# Fitting a nanobody to a cyanobacterial nucleotidyltransferase domain

How does a binder cover a surface that is both greasy and charged? At this site, tryptophans, leucines and histidines lie among acidic side chains and an arginine. Burying the nonpolar groups is favorable, but any charge buried with them needs a partner to replace the water it loses.

The target is a polymerase beta nucleotidyltransferase domain-containing protein from Synechococcales: MGADAIRTVPERWTTPRPLDASPALGPGLNPASLEAGLRRLAGRDDVQALVVFGSRASGRAQHHSDLDLLVIARQADLPPERELPLWQELRTALGDVGVPVDLLVYGRQDAAKLAGSRWHVLGHAARSGRMLYVAE

The starting nanobody, numbered sequentially rather than by an antibody scheme, is: QVQLVESGGGLVQPGGSLRLSCVDSRSIIRYFQANWYRQAPGKERELVAALLTRDIAEYADSVKGRFTISRDNAKNTVYLQMRDLKPEDTAVYYCNLKGGNPRGDTPWGQGTQVTVSS

Computed backbone of the complex, before any changes:
């Protein structure tokens, strides 16, 4: 078996960053609720990184724009049967932030494999996302 | 697994417009990303448009500015609005959806034929 190309996790996703709990993400969000939700997410042992992407990362958000949030889990490969339960735990932990939330949850290696693609939302998040938190 | 049905193709003159639809009998809200592909005779299937979020789309250079992808979750439908059609847009068009598991893309449907002829 020949060596597969090494898939490097973007440095932005692995360089520790303390939580930005009060990010400026445009209109329509409830700031106190968002801060509390982000602290709950960053406090979990199974979260590696929190990344905002989409219009709220680019400064183009309108009042009703979704919050597009990527959670990179510490687990390298997230098995399919774990995906929905983890999503539900994280969505509940974030809470109601005043706008609809598009929450994406990926294992660390799955996210790394997709980070280079212009045709995948993870590639967009890797290029243009705003890092809110990276665990130690 | 979702079974998507593409429709809206047809024969049009150059410069014309078509709106393709891709419908599933089940809810599509859990699928974050929607894609349209096309396959011309003798060529490999190519991705022409991807709706990465509700707000962000990517397009192949050959269709940028002429095609618009969108979705309506209430109708379980993904659209491709095609304008200023050219003969090189002649192909069978297919859609698929991507969810949170990279191994769980929807299977291919039968597609819908678009023919642009002078």
């Amino acid at each position: 078996m020949g060596a597969d190309a090494i898939r490097t996790v973007p440095e932005r996703w692995t360089t520790p960053r303390p939580l930005d709990a009060s990010p400026a993400l445009g209109p329509g969000l409830n700031p106190a609720s968002l801060e509390a939700g982000l602290r709950r997410l960053a406090g979990r042992d199974d979260v590696q990184a929190l990344v905002v992407f989409g219009s709220r990362a680019s400064g183009r958000a309108q009042h009703h724009s979704d919050l597009d949030l990527l959670v990179i889990a510490r687990q390298a490969d997230l098995p399919p049967e774990r995906e929905l339960p983890l999503w539900q735990e994280l969505r509940t932990a974030l809470g109601d932030v005043g706008v609809p939330v598009d929450l994406l949850v990926y294992g660390r290696q799955d996210a790394a494999k997709l980070a280079g693609s212009r045709w995948h939302v993870l590639g967009h998040a890797a290029r243009s996302g705003r890092m809110l938190y990276v665990a130690e | 697994q979702v079974q998507l049905v593409e429709s809206g193709g047809g024969l049009v003159q150059p410069g014309g417009s078509l709106r393709l639809s891709c419908v599933d009998s089940r809810s599509i809200i859990r699928y974050f990303q929607a894609n349209w592909y096309r396959q011309a005779p003798g060529k490999e299937r190519e991705l022409v448009a991807a709706l990465l979020t509700r707000d962000i789309a990517e397009y192949a250079d050959s269709v940028k500015g002429r095609f618009t992808i969108s979705r309506d979750n209430a109708k379980n439908t993904v659209y491709l609005q095609m304008r200023d059609l050219k003969p090189e847009d002649t192909a069978v068009y297919y859609c698929n959806l991507k969810g949170g598991n990279p191994r769980g893309d929807t299977p291919w449907g039968q597609g819908t034929q678009v023919t642009v002829s002078s």

All structures and binding outcomes here are computer predictions, not measurements. Each design adds mutations to the incumbent, the best nanobody so far, and is compared with it.

Design 1. Thr53Lys + Lys98Asn changes a CDR2 threonine resting on the target's Phe53 and a CDR3 lysine lying against its His120. The design scores far below the starting nanobody and has no reliable bound structure. A charge beside the phenyl ring or a shorter reach toward the histidine could be responsible.

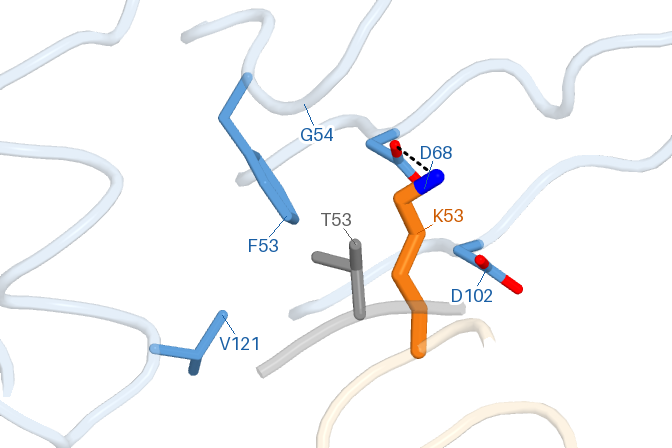
Thr53Lys near target Phe53, Asp68 and Asp102, with the old side chain gray, the new one orange and target residues blue. Here and below, any dashes link polar atoms that lie close in one sampled model; a bond that most other predictions lack is treated as absent in the text.

Design 2. Gly100Val + Asn101Thr alters CDR3, where the glycine hardly meets the target and the asparagine's backbone hydrogen-bonds to target Glu83. The pair is predicted to improve binding and becomes the incumbent. Val100 sits against the target's Trp87 and Leu104 and pairs backbone to backbone with its Val105, while Thr101 hydrogen-bonds to Glu83. Filling a nonpolar gap and joining a strand edge plausibly outweigh a lost backbone bond from binder Gly99 to target Tyr106.

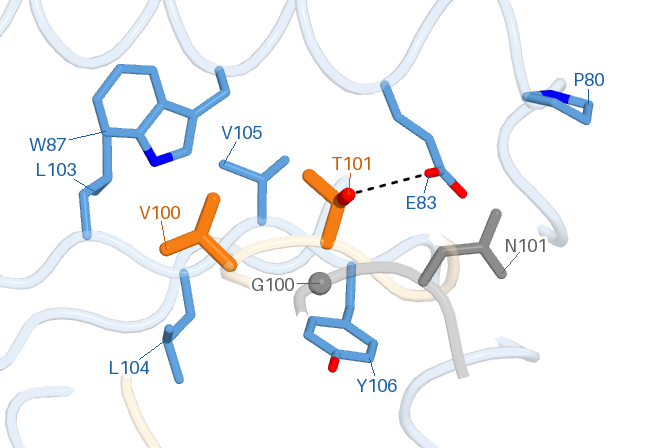
Gly100Val + Asn101Thr with target Glu83, Trp87, Leu104 and Val105.

Design 3. Arg54Ala + Thr101Asp replaces CDR2's salt-bridge partner for target Asp66 and the threonine bonded to target Glu83. This scores below the incumbent. The nanobody shifts, Ala54 scarcely reaches the target, and Val100 loses its strand pairing. Asp101 also puts a negative charge beside Glu83, so both mutations probably worsen the electrostatic fit.

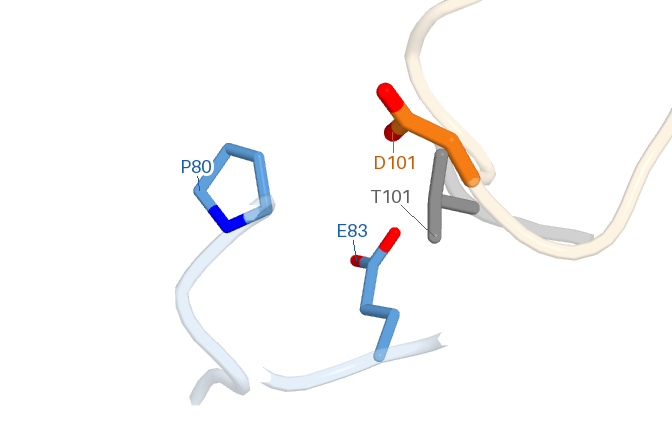
Thr101Asp by target Pro80 and Glu83, with the old binder laid onto the new pose.

Design 4. In Leu52Glu + Pro102Gly, the outgoing CDR2 leucine touches target Trp119 and His120, and the CDR3 proline touches target Glu83, Tyr106 and Asp110. Predicted binding is severely impaired, and no dependable pose emerges. A carboxylate may be costly to bury against those rings, and glycine may loosen CDR3.

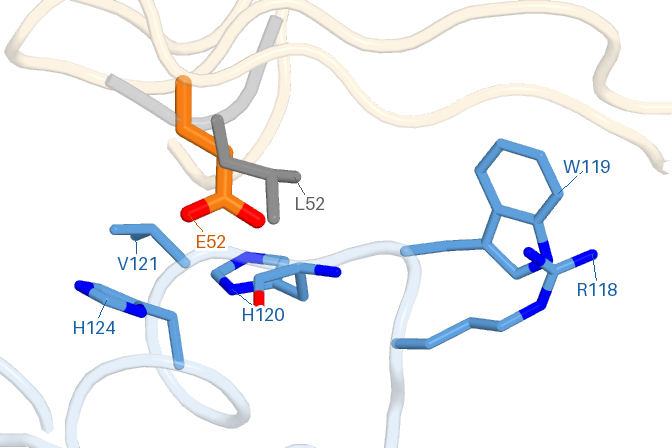
Leu52Glu laid onto the earlier design's pose, near target Trp119, His120 and Val121.

Design 5. Thr101Asn + Arg103Ser swaps two CDR3 residues bonded to target Glu83, the arginine through its backbone while also touching target Pro80. The design scores level with the incumbent and is not kept. Asn101 touches Glu83 without a hydrogen bond, but Ser103 keeps the backbone bond and adds one from its hydroxyl, which may compensate.

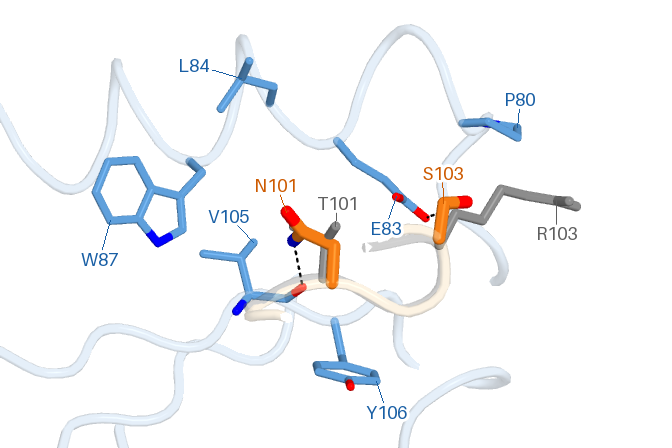
Thr101Asn + Arg103Ser around target Pro80, Glu83 and Trp87.

Design 6. Phe32Ser + Glu58Val removes a CDR1 ring lying against target Leu104, His120 and Val121, and a CDR2 glutamate that touches target Trp119 and forms a salt bridge with target Arg118. The result scores above the incumbent and replaces it. Ser32 retains only the Leu104 contact, while Val58 rests on Arg118 and Trp119. A contact tally would not explain this gain. Perhaps valine suits the tryptophan better than a charge does, or the ring was crowded.

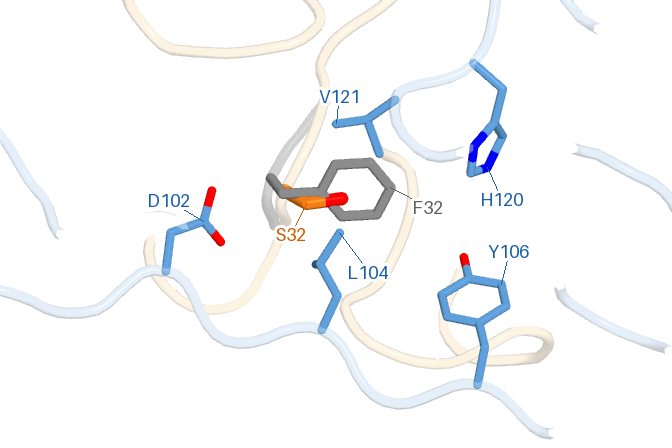
Phe32Ser beside target Leu104, His120 and Val121.

Design 7. Ile56Thr + Tyr59Pro edits CDR2, where the isoleucine leans on target His124 and the tyrosine's backbone hydrogen-bonds to target Arg118. It falls far below the incumbent, despite new salt bridges elsewhere. Both replacements only graze the target, and binder Val58 comes off Arg118. Threonine may be too polar for the histidine contact, and proline may distort the backbone.

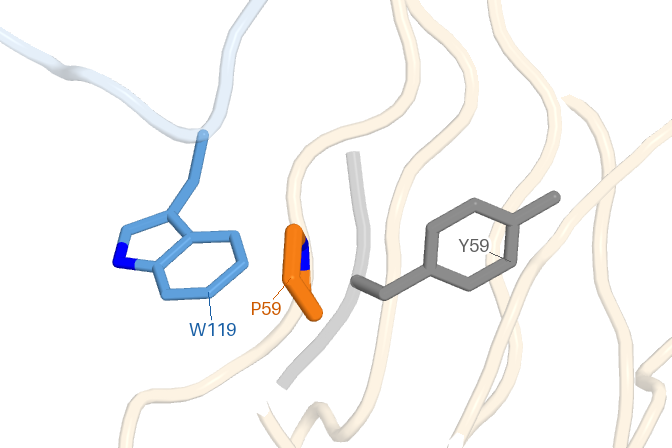
Tyr59Pro near target Trp119.

Design 8. Leu52Asn + Arg103Met replaces the leucine against target His120 and Val121 and an arginine that now forms salt bridges with target Glu83 and Asp110. The prediction is for greatly impaired binding, with no trustworthy pose. Since design 5 tolerates losing that arginine, suspicion falls on a second polar replacement for Leu52, although methionine also lacks serine's hydroxyl.

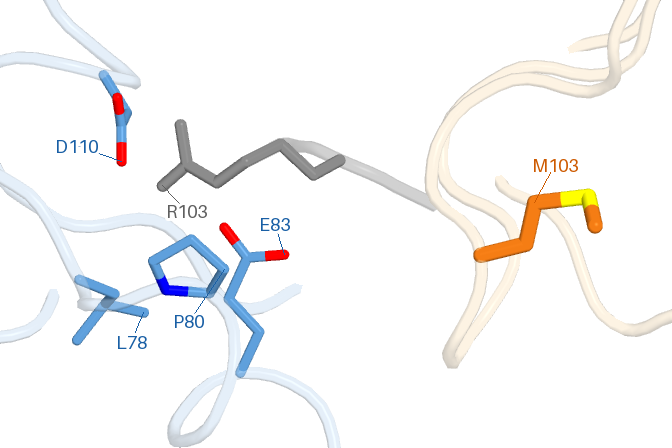
Arg103Met laid onto the earlier design's pose, near target Pro80, Glu83 and Asp110.

Design 9. Ile56Val + Lys98Gln trims the isoleucine on target His124 and changes a lysine that by now barely reaches target His120. Together they are predicted to improve binding, and both are carried forward. Val56 preserves the His124 contact, and Gln98 hydrogen-bonds to His120. A neutral amide may suit the histidine better than a positive charge, provided it reaches, as the shorter asparagine of design 1 perhaps does not.

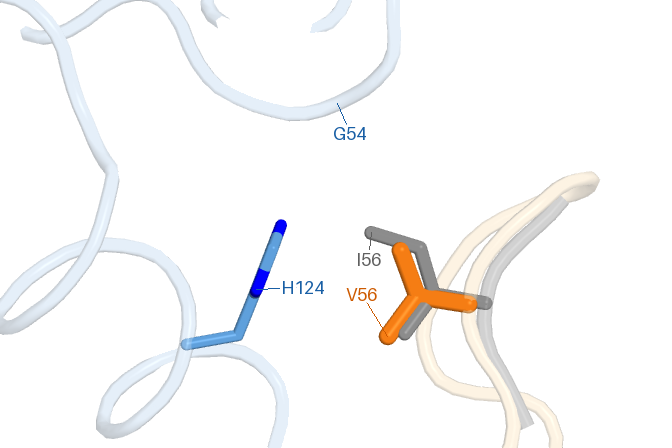
Ile56Val with target Gly54 and His124.

Design 10. Ser32Pro + Asp55Glu changes the serine on target Leu104 and a CDR2 aspartate that just brushes target Ser55. The incumbent stays, as this design scores below it. Both new residues make the same contacts as the old ones, so the cause is unclear, though proline could strain CDR1.

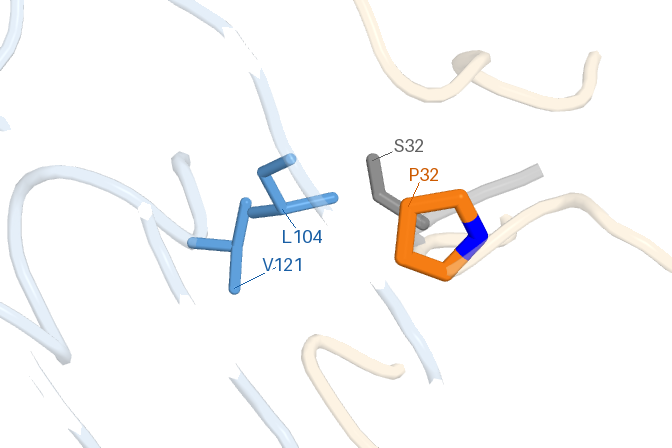
Ser32Pro near target Leu104 and Val121.

Design 11. Arg30Leu + Gln33Tyr alters CDR1, whose arginine lies on target Trp87 and whose glutamine hydrogen-bonds to the backbone of target Trp119 and Val121. The pair scores far below the incumbent. Leu30 makes no lasting contact. Tyr33 touches the target's Phe53, Asp102, Leu104 and Val121 and bonds to its Asp68, but gives up the backbone bonds. The added bulk apparently cannot repay what the two original residues supply.

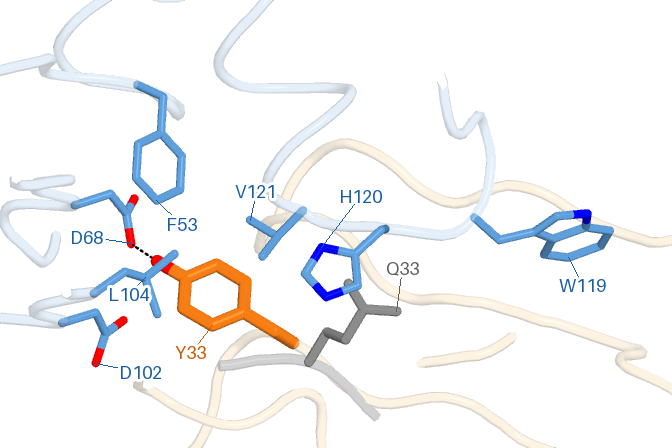
Gln33Tyr among target Phe53, Asp68, Leu104, Trp119 and Val121.

Design 12. Ile29Phe + Asp55Glu pairs a CDR1 position lacking any consistent target contact with the aspartate near target Ser55. Predicted binding is essentially unchanged, and neither mutation is kept. Both positions remain peripheral. Tolerance of Glu55 here points toward proline as the likelier problem in design 10.

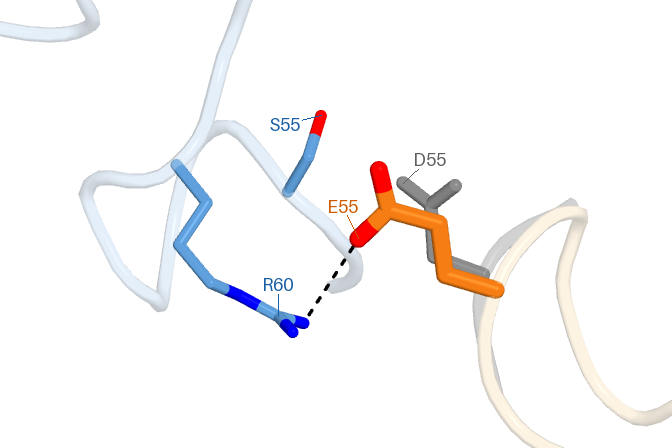
Asp55Glu near target Ser55 and Arg60.

Design 13. Ala50Tyr + Thr101Val enlarges a CDR2 alanine tucked against target Trp119 and changes the threonine that touches target Trp87 and bonds to target Glu83. It scores far below the incumbent and yields no credible complex. Tyrosine may not fit where a methyl group does, and valine keeps threonine's shape but cannot make its side-chain hydrogen bond.

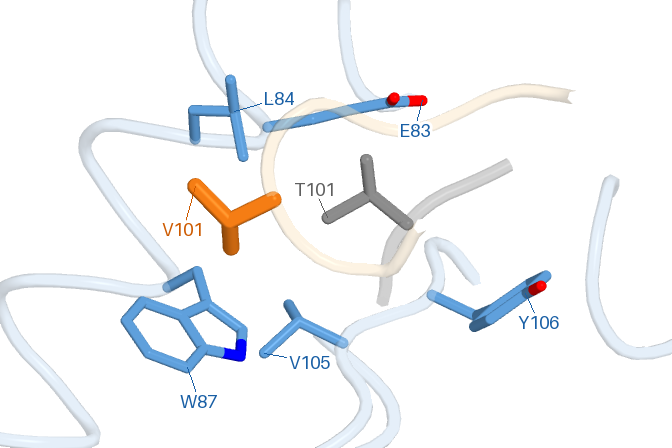
Thr101Val laid onto the earlier design's pose, near target Glu83, Leu84 and Trp87.

Design 14. Gln33Ser + Thr101Tyr replaces the glutamine bonded to the backbone of target Trp119 and Val121, along with the threonine bonded to target Glu83. The mutations are predicted to impair binding heavily. Ser33 loses touch with the target, and Tyr101 lies on target Glu83, Leu84 and Trp87 without a hydrogen bond. The bond from binder Gln98 to target His120 also goes. As in design 11, extra aromatic contact seems a poor trade for well-placed polar bonds.

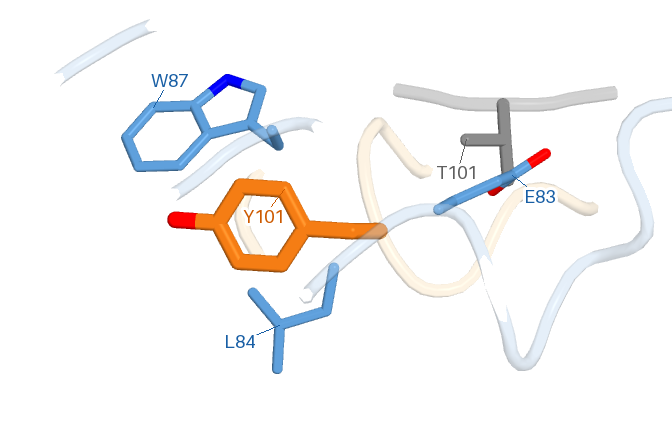
Thr101Tyr by target Glu83, Leu84 and Trp87, with the old binder laid onto the new pose.

Design 15. Ser32Val + Tyr59Ala changes the serine on target Leu104 and a tyrosine that now only skims target Arg118 and Trp119. The design roughly ties the incumbent, which stays. Val32 adds contacts with target Phe53 and Asp102, while Ala59 remains marginal and binder Val58 leaves Arg118. The tyrosine ring looks dispensable, suggesting that design 7 suffers from proline itself or from Thr56.

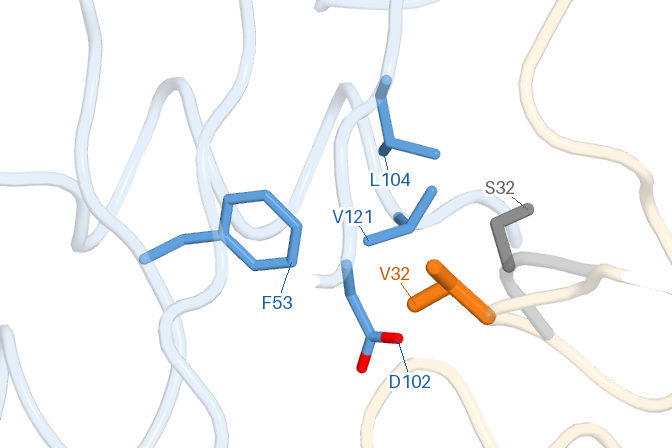
Ser32Val with target Phe53, Asp102 and Leu104.

Design 16. Val100Thr + Pro102Gly changes the valine on target Trp87 and Leu104 and the proline on target Glu83, Tyr106 and Asp110. This scores below the incumbent. Thr100 keeps valine's contacts and adds a hydrogen bond to Trp87, but Gly102 makes little contact, and binder Arg103 loses its Asp110 salt bridge and its backbone bond to Glu83. Proline probably braces the loop, though threonine's polarity could also cost something.

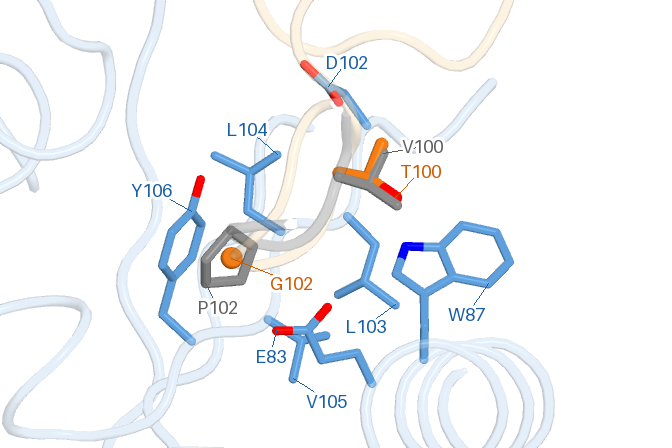
Val100Thr + Pro102Gly near target Glu83, Trp87, Leu104 and Tyr106.

The best overall is design 9, which carries Phe32Ser + Ile56Val + Glu58Val + Lys98Gln + Gly100Val + Asn101Thr. It scores far above the start and has a confidently predicted interface: QVQLVESGGGLVQPGGSLRLSCVDSRSIIRYSQANWYRQAPGKERELVAALLTRDVAVYADSVKGRFTISRDNAKNTVYLQMRDLKPEDTAVYYCNLQGVTPRGDTPWGQGTQVTVSS

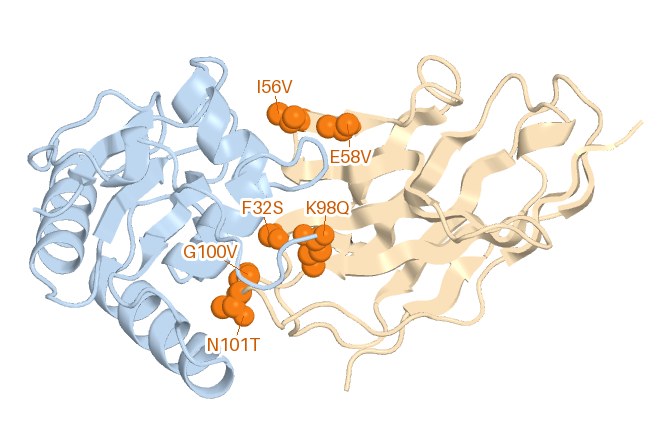
The final complex, with the target pale blue, the binder pale orange and side chains that differ from the start as orange spheres.

What does this target want? Because the mutations come in pairs, individual preferences are inferences. Around the target's Arg118 to His124 stretch, the predictions favor compact nonpolar side chains: Ala50 and Val58 on Trp119, Leu52 on His120 and Val56 on His124. Among them belong two neutral amides, binder Gln33 reaching the target backbone and binder Gln98 reaching His120. A small residue, serine or valine, suffices at binder position 32.

In CDR3, the predictions favor Val100 against target Trp87 and Leu104, a small neutral polar residue at 101 beside target Glu83, and Pro102 on target Tyr106. Binder Arg54 and Arg103 complement the target's acids, though serine can stand in at 103 alongside Asn101.

The changes to avoid, on these predictions, are polar replacements for binder Leu52, an acid facing target Glu83, tyrosine at binder positions 33, 50 or 101, proline at 32 or 59, and glycine at 102.